# Designing an antibody against DNA polymerase III subunit beta

The surface this antibody Fv covers on DNA polymerase III subunit beta from Azospirillaceae spans helices, strands and loops, mixing charged side chains with hydrophobic ones.

Target sequence: MNPEQAVSKLRAHEAELHRAGVAHLFLVGDSVPAERGGGVELFLDTHDPRFSLIELADIQDRVRAILGRQSDVVTRDSLHPRLRNRIEAEALCVF

Starting design: VH: QVQLQQWGAGLLKPSETLSLTCGVYGEIYKYDLWSWVRQPPGKRLEWIGEIDYEGSPYYHPSLKSRVTISLDMSKNQFSLNLTSVTAADTAVYFCARLEFSASPGLGPWGQGTLVTVSS VL: DIQMTQSPSFVSASVGDRVTITCRASQGILDNLAWYQQKPGKAPKLVIYAANRLESGVPSRFSGSGSGTEFTLTISSLQPEDFATYYCQHTLGYYSFGQGTKLEIK

The two are predicted to dock like this:
Amino acid sequence: MNPEQAVSKLRAHEAELHRAGVAHLFLVGDSVPAERGGGVELFLDTHDPRFSLIELADIQDRVRAILGRQSDVVTRDSLHPRLRNRIEAEALCVF
Amino acid sequence: QVQLQQWGAGLLKPSETLSLTCGVYGEIYKYDLWSWVRQPPGKRLEWIGEIDYEGSPYYHPSLKSRVTISLDMSKNQFSLNLTSVTAADTAVYFCARLEFSASPGLGPWGQGTLVTVSS
Amino acid sequence: DIQMTQSPSFVSASVGDRVTITCRASQGILDNLAWYQQKPGKAPKLVIYAANRLESGVPSRFSGSGSGTEFTLTISSLQPEDFATYYCQHTLGYYSFGQGTKLEIK
Repeated sequence: MNPEQAVSKLRAHEAELHRAGVAHLFLVGDSVPAERGGGVELFLDTHDPRFSLIELADIQDRVRAILGRQSDVVTRDSLHPRLRNRIEAEALCVF
Repeated sequence: QVQLQQWGAGLLKPSETLSLTCGVYGEIYKYDLWSWVRQPPGKRLEWIGEIDYEGSPYYHPSLKSRVTISLDMSKNQFSLNLTSVTAADTAVYFCARLEFSASPGLGPWGQGTLVTVSS
Repeated sequence: DIQMTQSPSFVSASVGDRVTITCRASQGILDNLAWYQQKPGKAPKLVIYAANRLESGVPSRFSGSGSGTEFTLTISSLQPEDFATYYCQHTLGYYSFGQGTKLEIK
């Protein structure tokens, strides 16, 4: 699976992910494992003030099911502060 | 896989400059960060700083005035210089990679170099 | 700066025991926490990242939990190779390590 295929699969489920609490979804650049070990990495924005780790875990399970592989999902606020600018600059916007 | 190997002088006199080099071997991802960490004998690990592939360093404020981390892309090496050493700088020094990730940890690490500053 | 406090400082345990180590941050760090294993004379090895995610190649008997300010590392059935010192580390700001927990064979 390449980054374009991952984005395409996730976009097909955009309405489901919005209902789960995702406002914006991003693929961390070069995280799709053809060139690196580990799973796919994503970060999200939410507009729901009640958004919690429960919702995040649910979204991560949904992303893993959609992509059929190991995937990690975090919030934008959880991004490593010294990597944040680079992660955001290299990210692929899913929706 | 990435492997790190480090070298440099391990015995210094007070006021000298500590200088260590870390070589990076294997498949290198350009957005990884390259870090130095030290461990004084019997004490906790202390992060010193890191450098990105553009050569932009980031230092712990307690050491910022004495530390320089540098990158040599042509050799896949990064280095640590710590000026004006005292006995308090005696430690095992490690280089390590911070993998480019949304929630990264440090690894792999170099083998460690004991640096002793004579009293 | 964010201080990390580990407890206990020492654990004496037997092979097969369940061991839990706690790490507390002085302020909230979300899930920005890693756990490292260090054996004498060796560099640390990453065990857990993002508070509860197992590093590749690490046995499934290791698990992490917690968020915010309080975190735990659990080894469900202690093996001989698990005797080491364990450090937590936050990855927010200027990385801080806990003081360590030495796990010794009884």

All structures and outcomes here come from computation, not experiment. Numbering is sequential along each chain, and the baseline is the best design so far.

## Step 1

Problem: Heavy-chain E27 grazes target E35, heavy-chain S101 hydrogen-bonds to target E41, and light-chain R53 bonds with target Q60 and D72. Which way does binding move with E27D, S101D and R53M?

Solution: Sharply downward, by prediction, so the baseline stays. No reliable pose emerges. An acid beside target E41 or a lost salt bridge to D72 could be responsible.

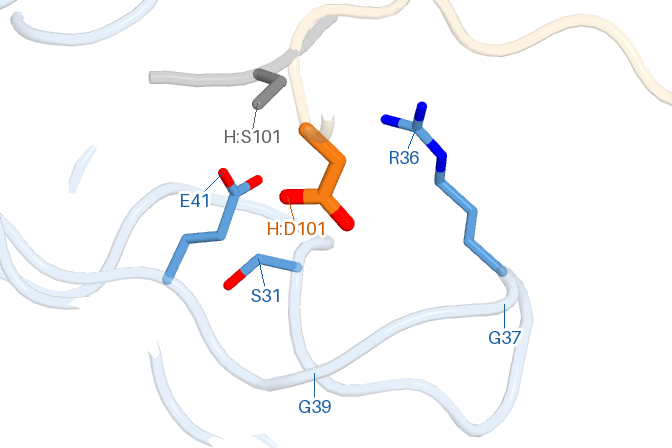
Heavy-chain S101D overlaid on the earlier pose, with the old side chain gray, the new orange, and target residues including R36 and E41 blue. Only one of the repeated predictions is pictured each time, with dashes for its possible hydrogen bonds; the text follows the consensus of the predictions, so the two can differ.

## Step 2

Problem: Heavy-chain Y31 lies against target R86 and E90, hydrogen-bonding to the latter. Does Y31R improve binding?

Solution: No, predicted binding worsens. Arginine forms a salt bridge with target E90 but gives up the ring's packing, which apparently matters more.

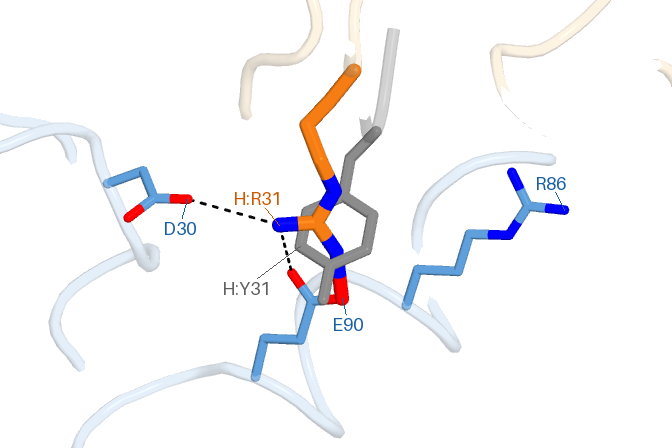
Heavy-chain Y31R with target D30, R86 and E90.

## Step 3

Problem: Heavy-chain E50 rests against target R82 in a salt bridge. Could E50Y boost affinity?

Solution: No, expected affinity drops steeply. The complex cannot be modelled with confidence, but replacing the charge partner of target R82 with a bulky neutral ring is a plausible cause.

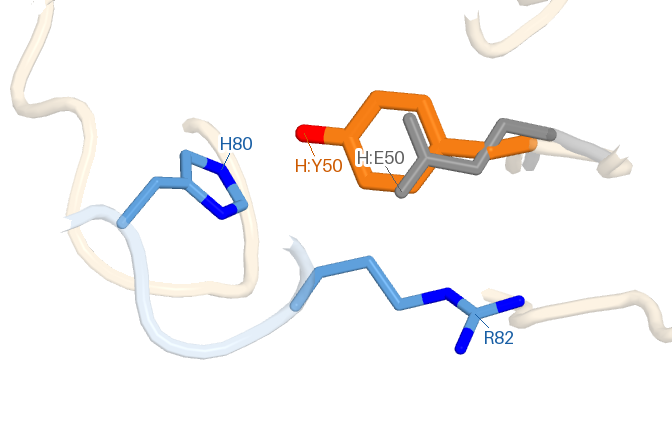
Heavy-chain E50Y with target H80 and R82.

## Step 4

Problem: Heavy-chain F100 contacts target R86 and I87, and its backbone bonds to R36. Light-chain L30 touches target D77, and light-chain Y49 hydrogen-bonds to target D72. Does the F100L, L30I and Y49S variant outperform the baseline?

Solution: No, it is predicted to underperform badly. Without a dependable pose the cause is unclear, though serine may be too short to reach target D72.

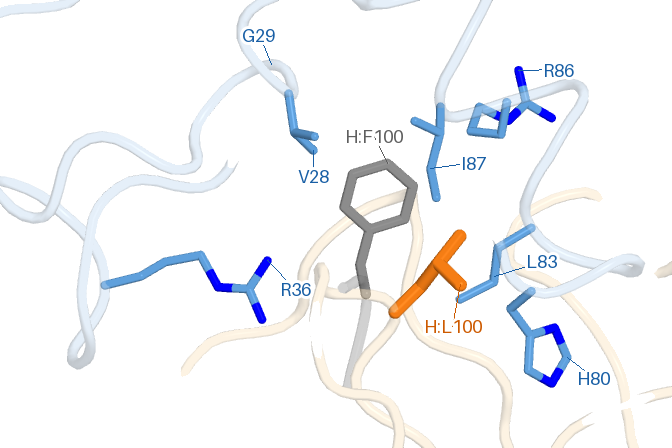
Heavy-chain F100L overlaid on the earlier pose, with target R36, R86 and I87.

## Step 5

Problem: Heavy-chain Y58 touches target R82, light-chain L30 touches target D77, and light-chain Y95 packs and hydrogen-bonds with target H80 and R82. What do Y58I, L30F and Y95F do to the interaction?

Solution: Nothing notable; the modelled interaction holds and the baseline stays. Heavy-chain I58 still meets target R82, light-chain F30 shifts to target S52 and L53, and light-chain F95 keeps only its packing against target H80. Gains and losses may cancel.

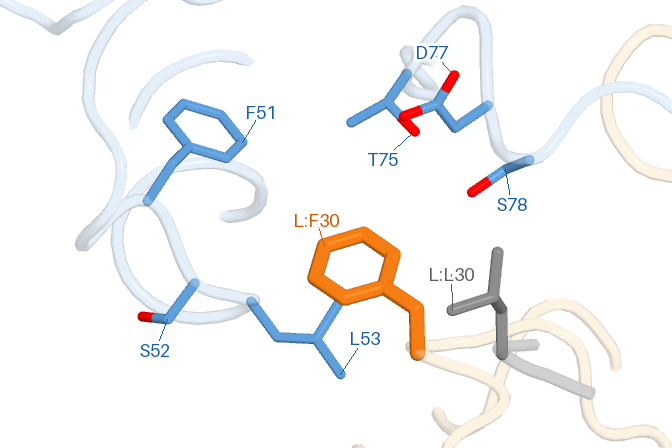
Light-chain L30F with target S52, L53 and D77.

## Step 6

Problem: Heavy-chain L98 touches target H80, while heavy-chain F100 meets target R36, R86 and I87. In which direction do L98F and F100G shift binding?

Solution: Upward: predicted binding improves, and both enter the baseline. Heavy-chain F98 stays on target H80, the glycine makes little contact, and heavy-chain Y31 and K30 gain packing with target V28 and a salt bridge to E90, respectively. Removing a ring may let neighbouring loops settle, but neither substitution is tested alone.

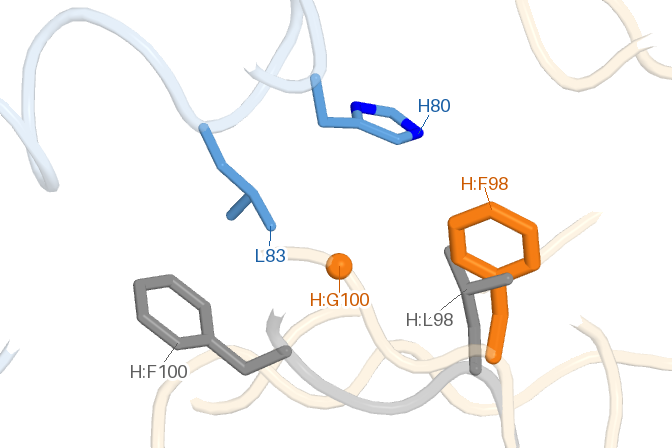
Heavy-chain F100G and L98F with target H80 and L83, the old binder overlaid on the new pose.

## Step 7

Problem: Light-chain D31 sits against target L53 and hydrogen-bonds to S78. Does D31I improve binding?

Solution: Yes, computed binding improves, and D31I is kept. Isoleucine loses the hydrogen bond but packs against both residues. A nonpolar side chain probably suits the neighbouring leucine better than a charge does.

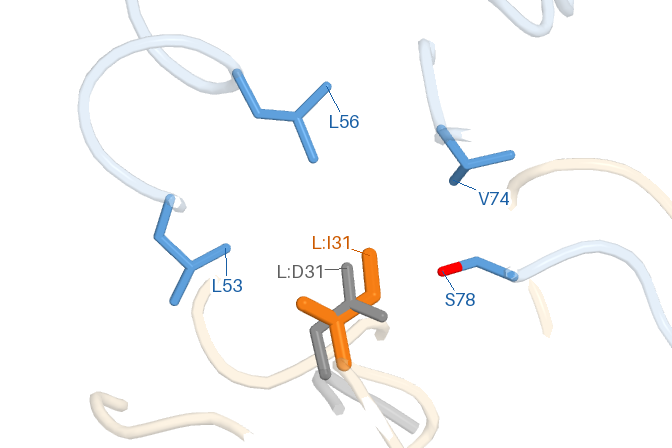
Light-chain D31I with target L53 and S78.

## Step 8

Problem: Heavy-chain K30 forms salt bridges with target D30 and E90, heavy-chain D32 now lacks a stable contact, and light-chain R53 bonds with target Q60, D72 and the V73 backbone. Could K30N, D32F and R53V boost affinity?

Solution: No, predicted affinity falls greatly. Asparagine only brushes target R86, phenylalanine finds no partner, and valine scarcely reaches the target. Losing salt bridges on both chains likely explains it.

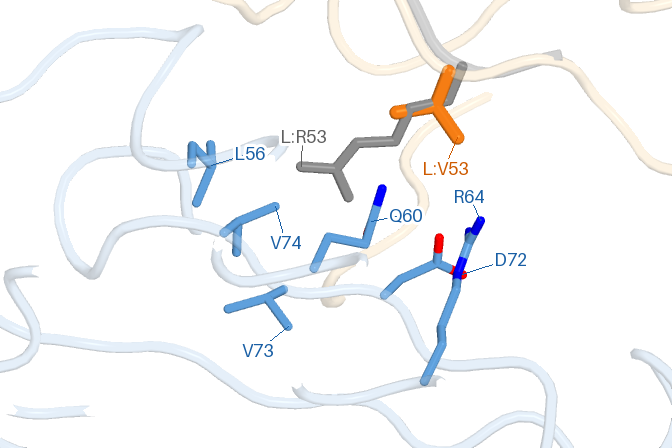
Light-chain R53V with target Q60, D72 and V73.

## Step 9

Problem: Heavy-chain Y31 nestles against target V28, R86 and I87 and hydrogen-bonds to E90; heavy-chain F98 contacts target H80. Does Y31H with F98T outperform the baseline?

Solution: No, it underperforms heavily in the model. Histidine keeps target R86 and E90 but loses V28 and I87, while threonine loses H80. Reduced packing at both sites is the probable cost.

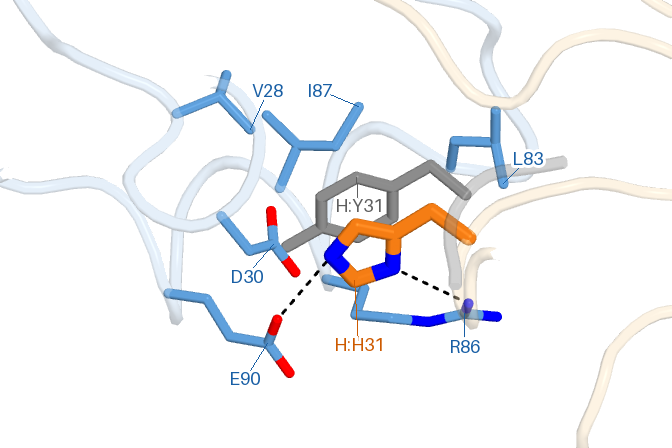
Heavy-chain Y31H with target V28, R86, I87 and E90.

## Step 10

Problem: Heavy-chain L33 touches target H80 and L83, and heavy-chain R97 lies near the like-charged target R36. Heavy-chain A102 fits against target E41, D72 and V74. What do L33F, R97D and A102L do to the interaction?

Solution: They are predicted to loosen it. Phenylalanine keeps the same partners, aspartate gains none, and leucine trades target D72 for L42 and L79. These contacts do not clearly explain the decline.

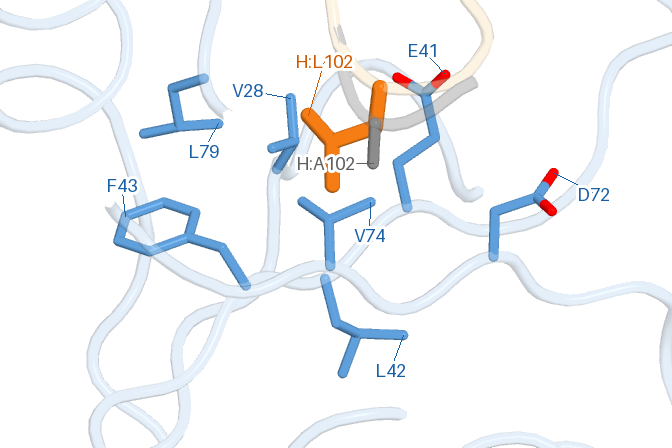
Heavy-chain A102L with target E41, L42, V74 and L79.

## Step 11

Problem: Heavy-chain Y31 contacts target V28, R86, I87 and E90. Which way does binding move with Y31H alone?

Solution: Downward: computed binding deteriorates. The smaller ring retains every partner except target V28, suggesting that tyrosine's reach matters. The larger drop in step 9 implies that heavy-chain F98T adds its own penalty.

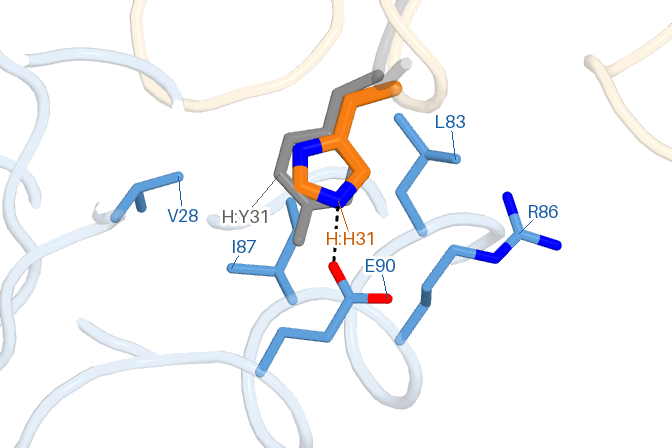
Heavy-chain Y31H with target V28, I87 and E90.

## Step 12

Problem: Heavy-chain A102 touches target E41, D72 and V74, with a backbone hydrogen bond to E41. Does A102V improve binding?

Solution: No, the prediction is roughly neutral, so alanine stays. Valine keeps the packing without the backbone bond, and heavy-chain S103 moves a hydrogen bond from target E41 to D72. Modest extra bulk seems tolerated.

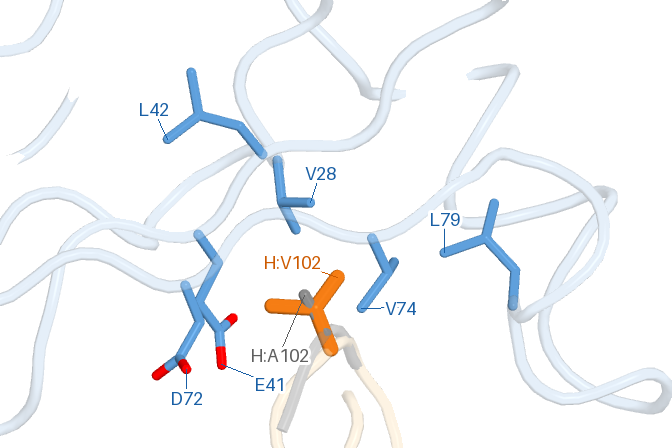
Heavy-chain A102V with target E41, D72 and V74.

## Step 13

Problem: Heavy-chain G105 grazes target R36, while light-chain Y49, in the framework, packs and hydrogen-bonds with target D72. Could G105Y and Y49D boost affinity?

Solution: No, expected affinity is much lower. Neither new residue holds a lasting contact. As in step 4, removing the tyrosine beside target D72 may hurt, though neither step isolates it.

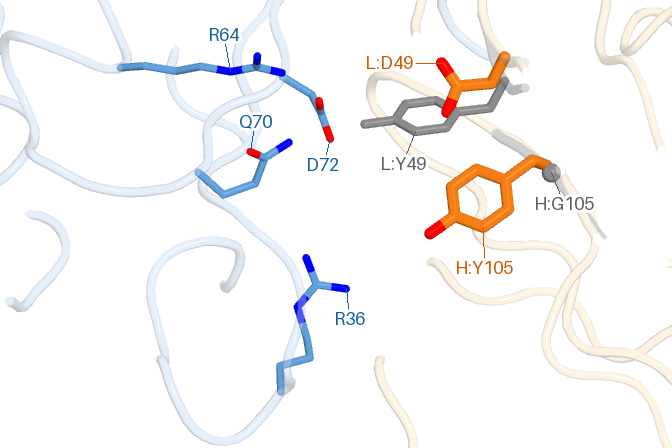
Light-chain Y49D and heavy-chain G105Y with target R36 and D72.

## Step 14

Problem: Heavy-chain F98 rests on target H80, and light-chain R53 bonds with target Q60, D72 and V73. Does F98L with R53V outperform the baseline?

Solution: No, its predicted binding falls far short. Leucine only skims target H80, and valine hardly meets R64 and D72. Lost ring packing and lost polar bonds may both contribute.

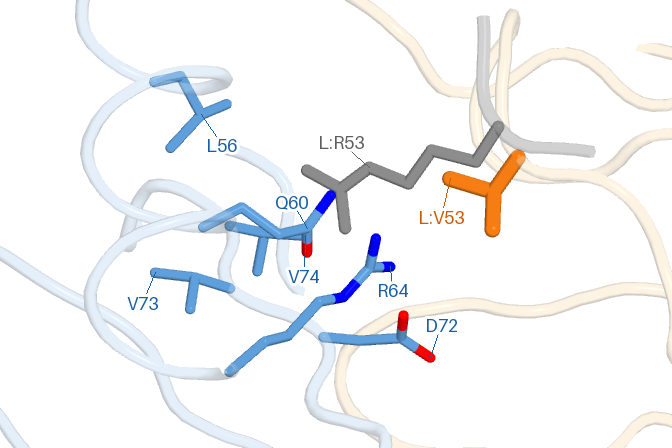
Light-chain R53V with target Q60, R64 and D72.

## Step 15

Problem: Heavy-chain Y31 packs against target V28, R86 and I87 and bonds to E90. What does Y31D do to the interaction?

Solution: It greatly loosens the modelled interaction. Aspartate forms a salt bridge with target R86 and still touches I87, but loses V28 and E90 and approaches the acidic target D30. Repulsion probably compounds the loss of the ring.

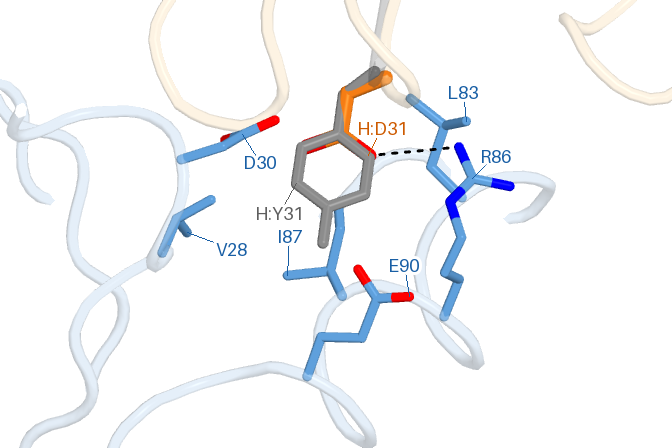
Heavy-chain Y31D with target D30, R86 and I87.

## Step 16

Problem: Heavy-chain S101 and S103 hydrogen-bond to target E41, the latter also meeting R36 and D72; heavy-chain G107 has no consistent contact. In which direction do S101G, S103V and G107D shift binding?

Solution: Upward: predicted binding improves, and all three are kept. Valine packs against target E41 and D72, glycine makes faint contact, and aspartate has no steady partner. Light-chain N32 gains hydrogen bonds to target S78. Closer seating may outweigh the lost serine bonds, but no single substitution can be credited.

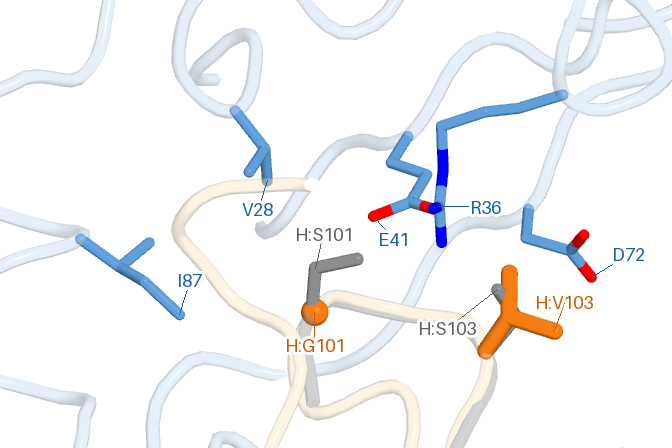
Heavy-chain S103V and S101G with target R36, E41 and D72.

## Step 17

Problem: Heavy-chain Y29 and Y58 lie against target R36 and R82, respectively, and light-chain R53 bonds with target Q60, D72 and V73. Do Y29H, Y58W and R53L improve binding?

Solution: No, computed binding worsens. Histidine makes only slight contact, tryptophan keeps target R82, and leucine touches target Q60 and D72 without polar bonds. Heavy-chain E99 also loses its salt bridge to target R36, so lost charge pairing is a likely cause.

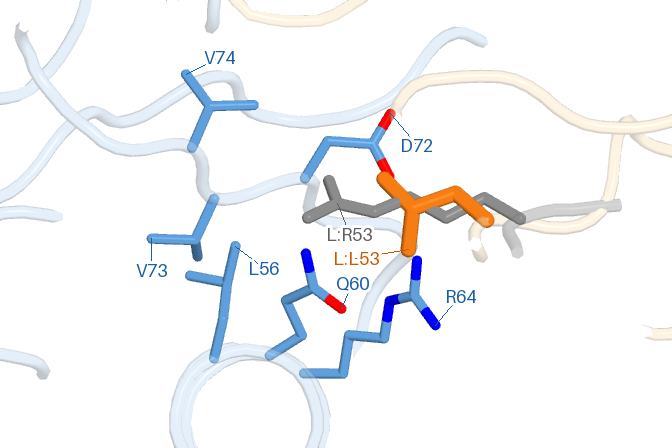
Light-chain R53L with target Q60, D72 and V73.

## What this target wants

The best design comes from step 16 and is predicted to bind far better than the start. It carries heavy-chain L98F, F100G, S101G, S103V and G107D, plus light-chain D31I.

Final design: VH: QVQLQQWGAGLLKPSETLSLTCGVYGEIYKYDLWSWVRQPPGKRLEWIGEIDYEGSPYYHPSLKSRVTISLDMSKNQFSLNLTSVTAADTAVYFCARFEGGAVPGLDPWGQGTLVTVSS VL: DIQMTQSPSFVSASVGDRVTITCRASQGILINLAWYQQKPGKAPKLVIYAANRLESGVPSRFSGSGSGTEFTLTISSLQPEDFATYYCQHTLGYYSFGQGTKLEIK

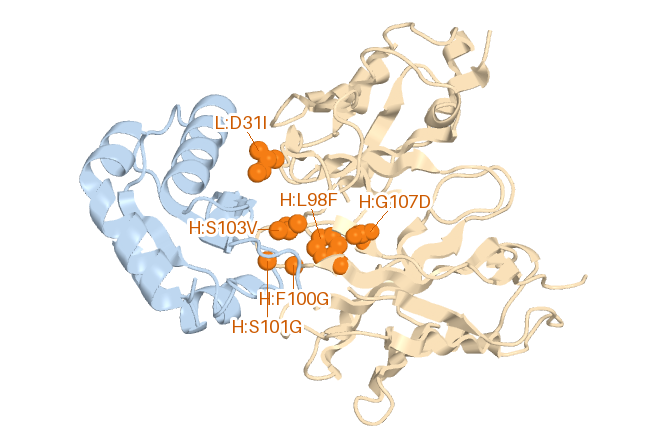
The final complex, with the target pale blue, the binder pale orange and side chains that differ from the start as orange spheres.

The predictions favor tyrosine at heavy-chain 31, spanning target V28, R86, I87 and E90; glutamate at heavy-chain 50, pairing with target R82; and hydrophobic isoleucine at light-chain 31, against target L53. Single substitutions support each choice.

On the less direct evidence of combined substitutions, they favor light-chain R53 and Y49 around target D72, and heavy-chain F98 against target H80. They also favor a compact run of glycine, glycine, alanine and valine at heavy-chain 100 to 103, near target E41, with valine tolerated at 102.

The changes to avoid, by these predictions, are stripping target R82 or D72 of its charge partner, shrinking the rings at heavy-chain 31 and 98 or light-chain 49, and trading the packing of heavy-chain Y31 for a salt bridge.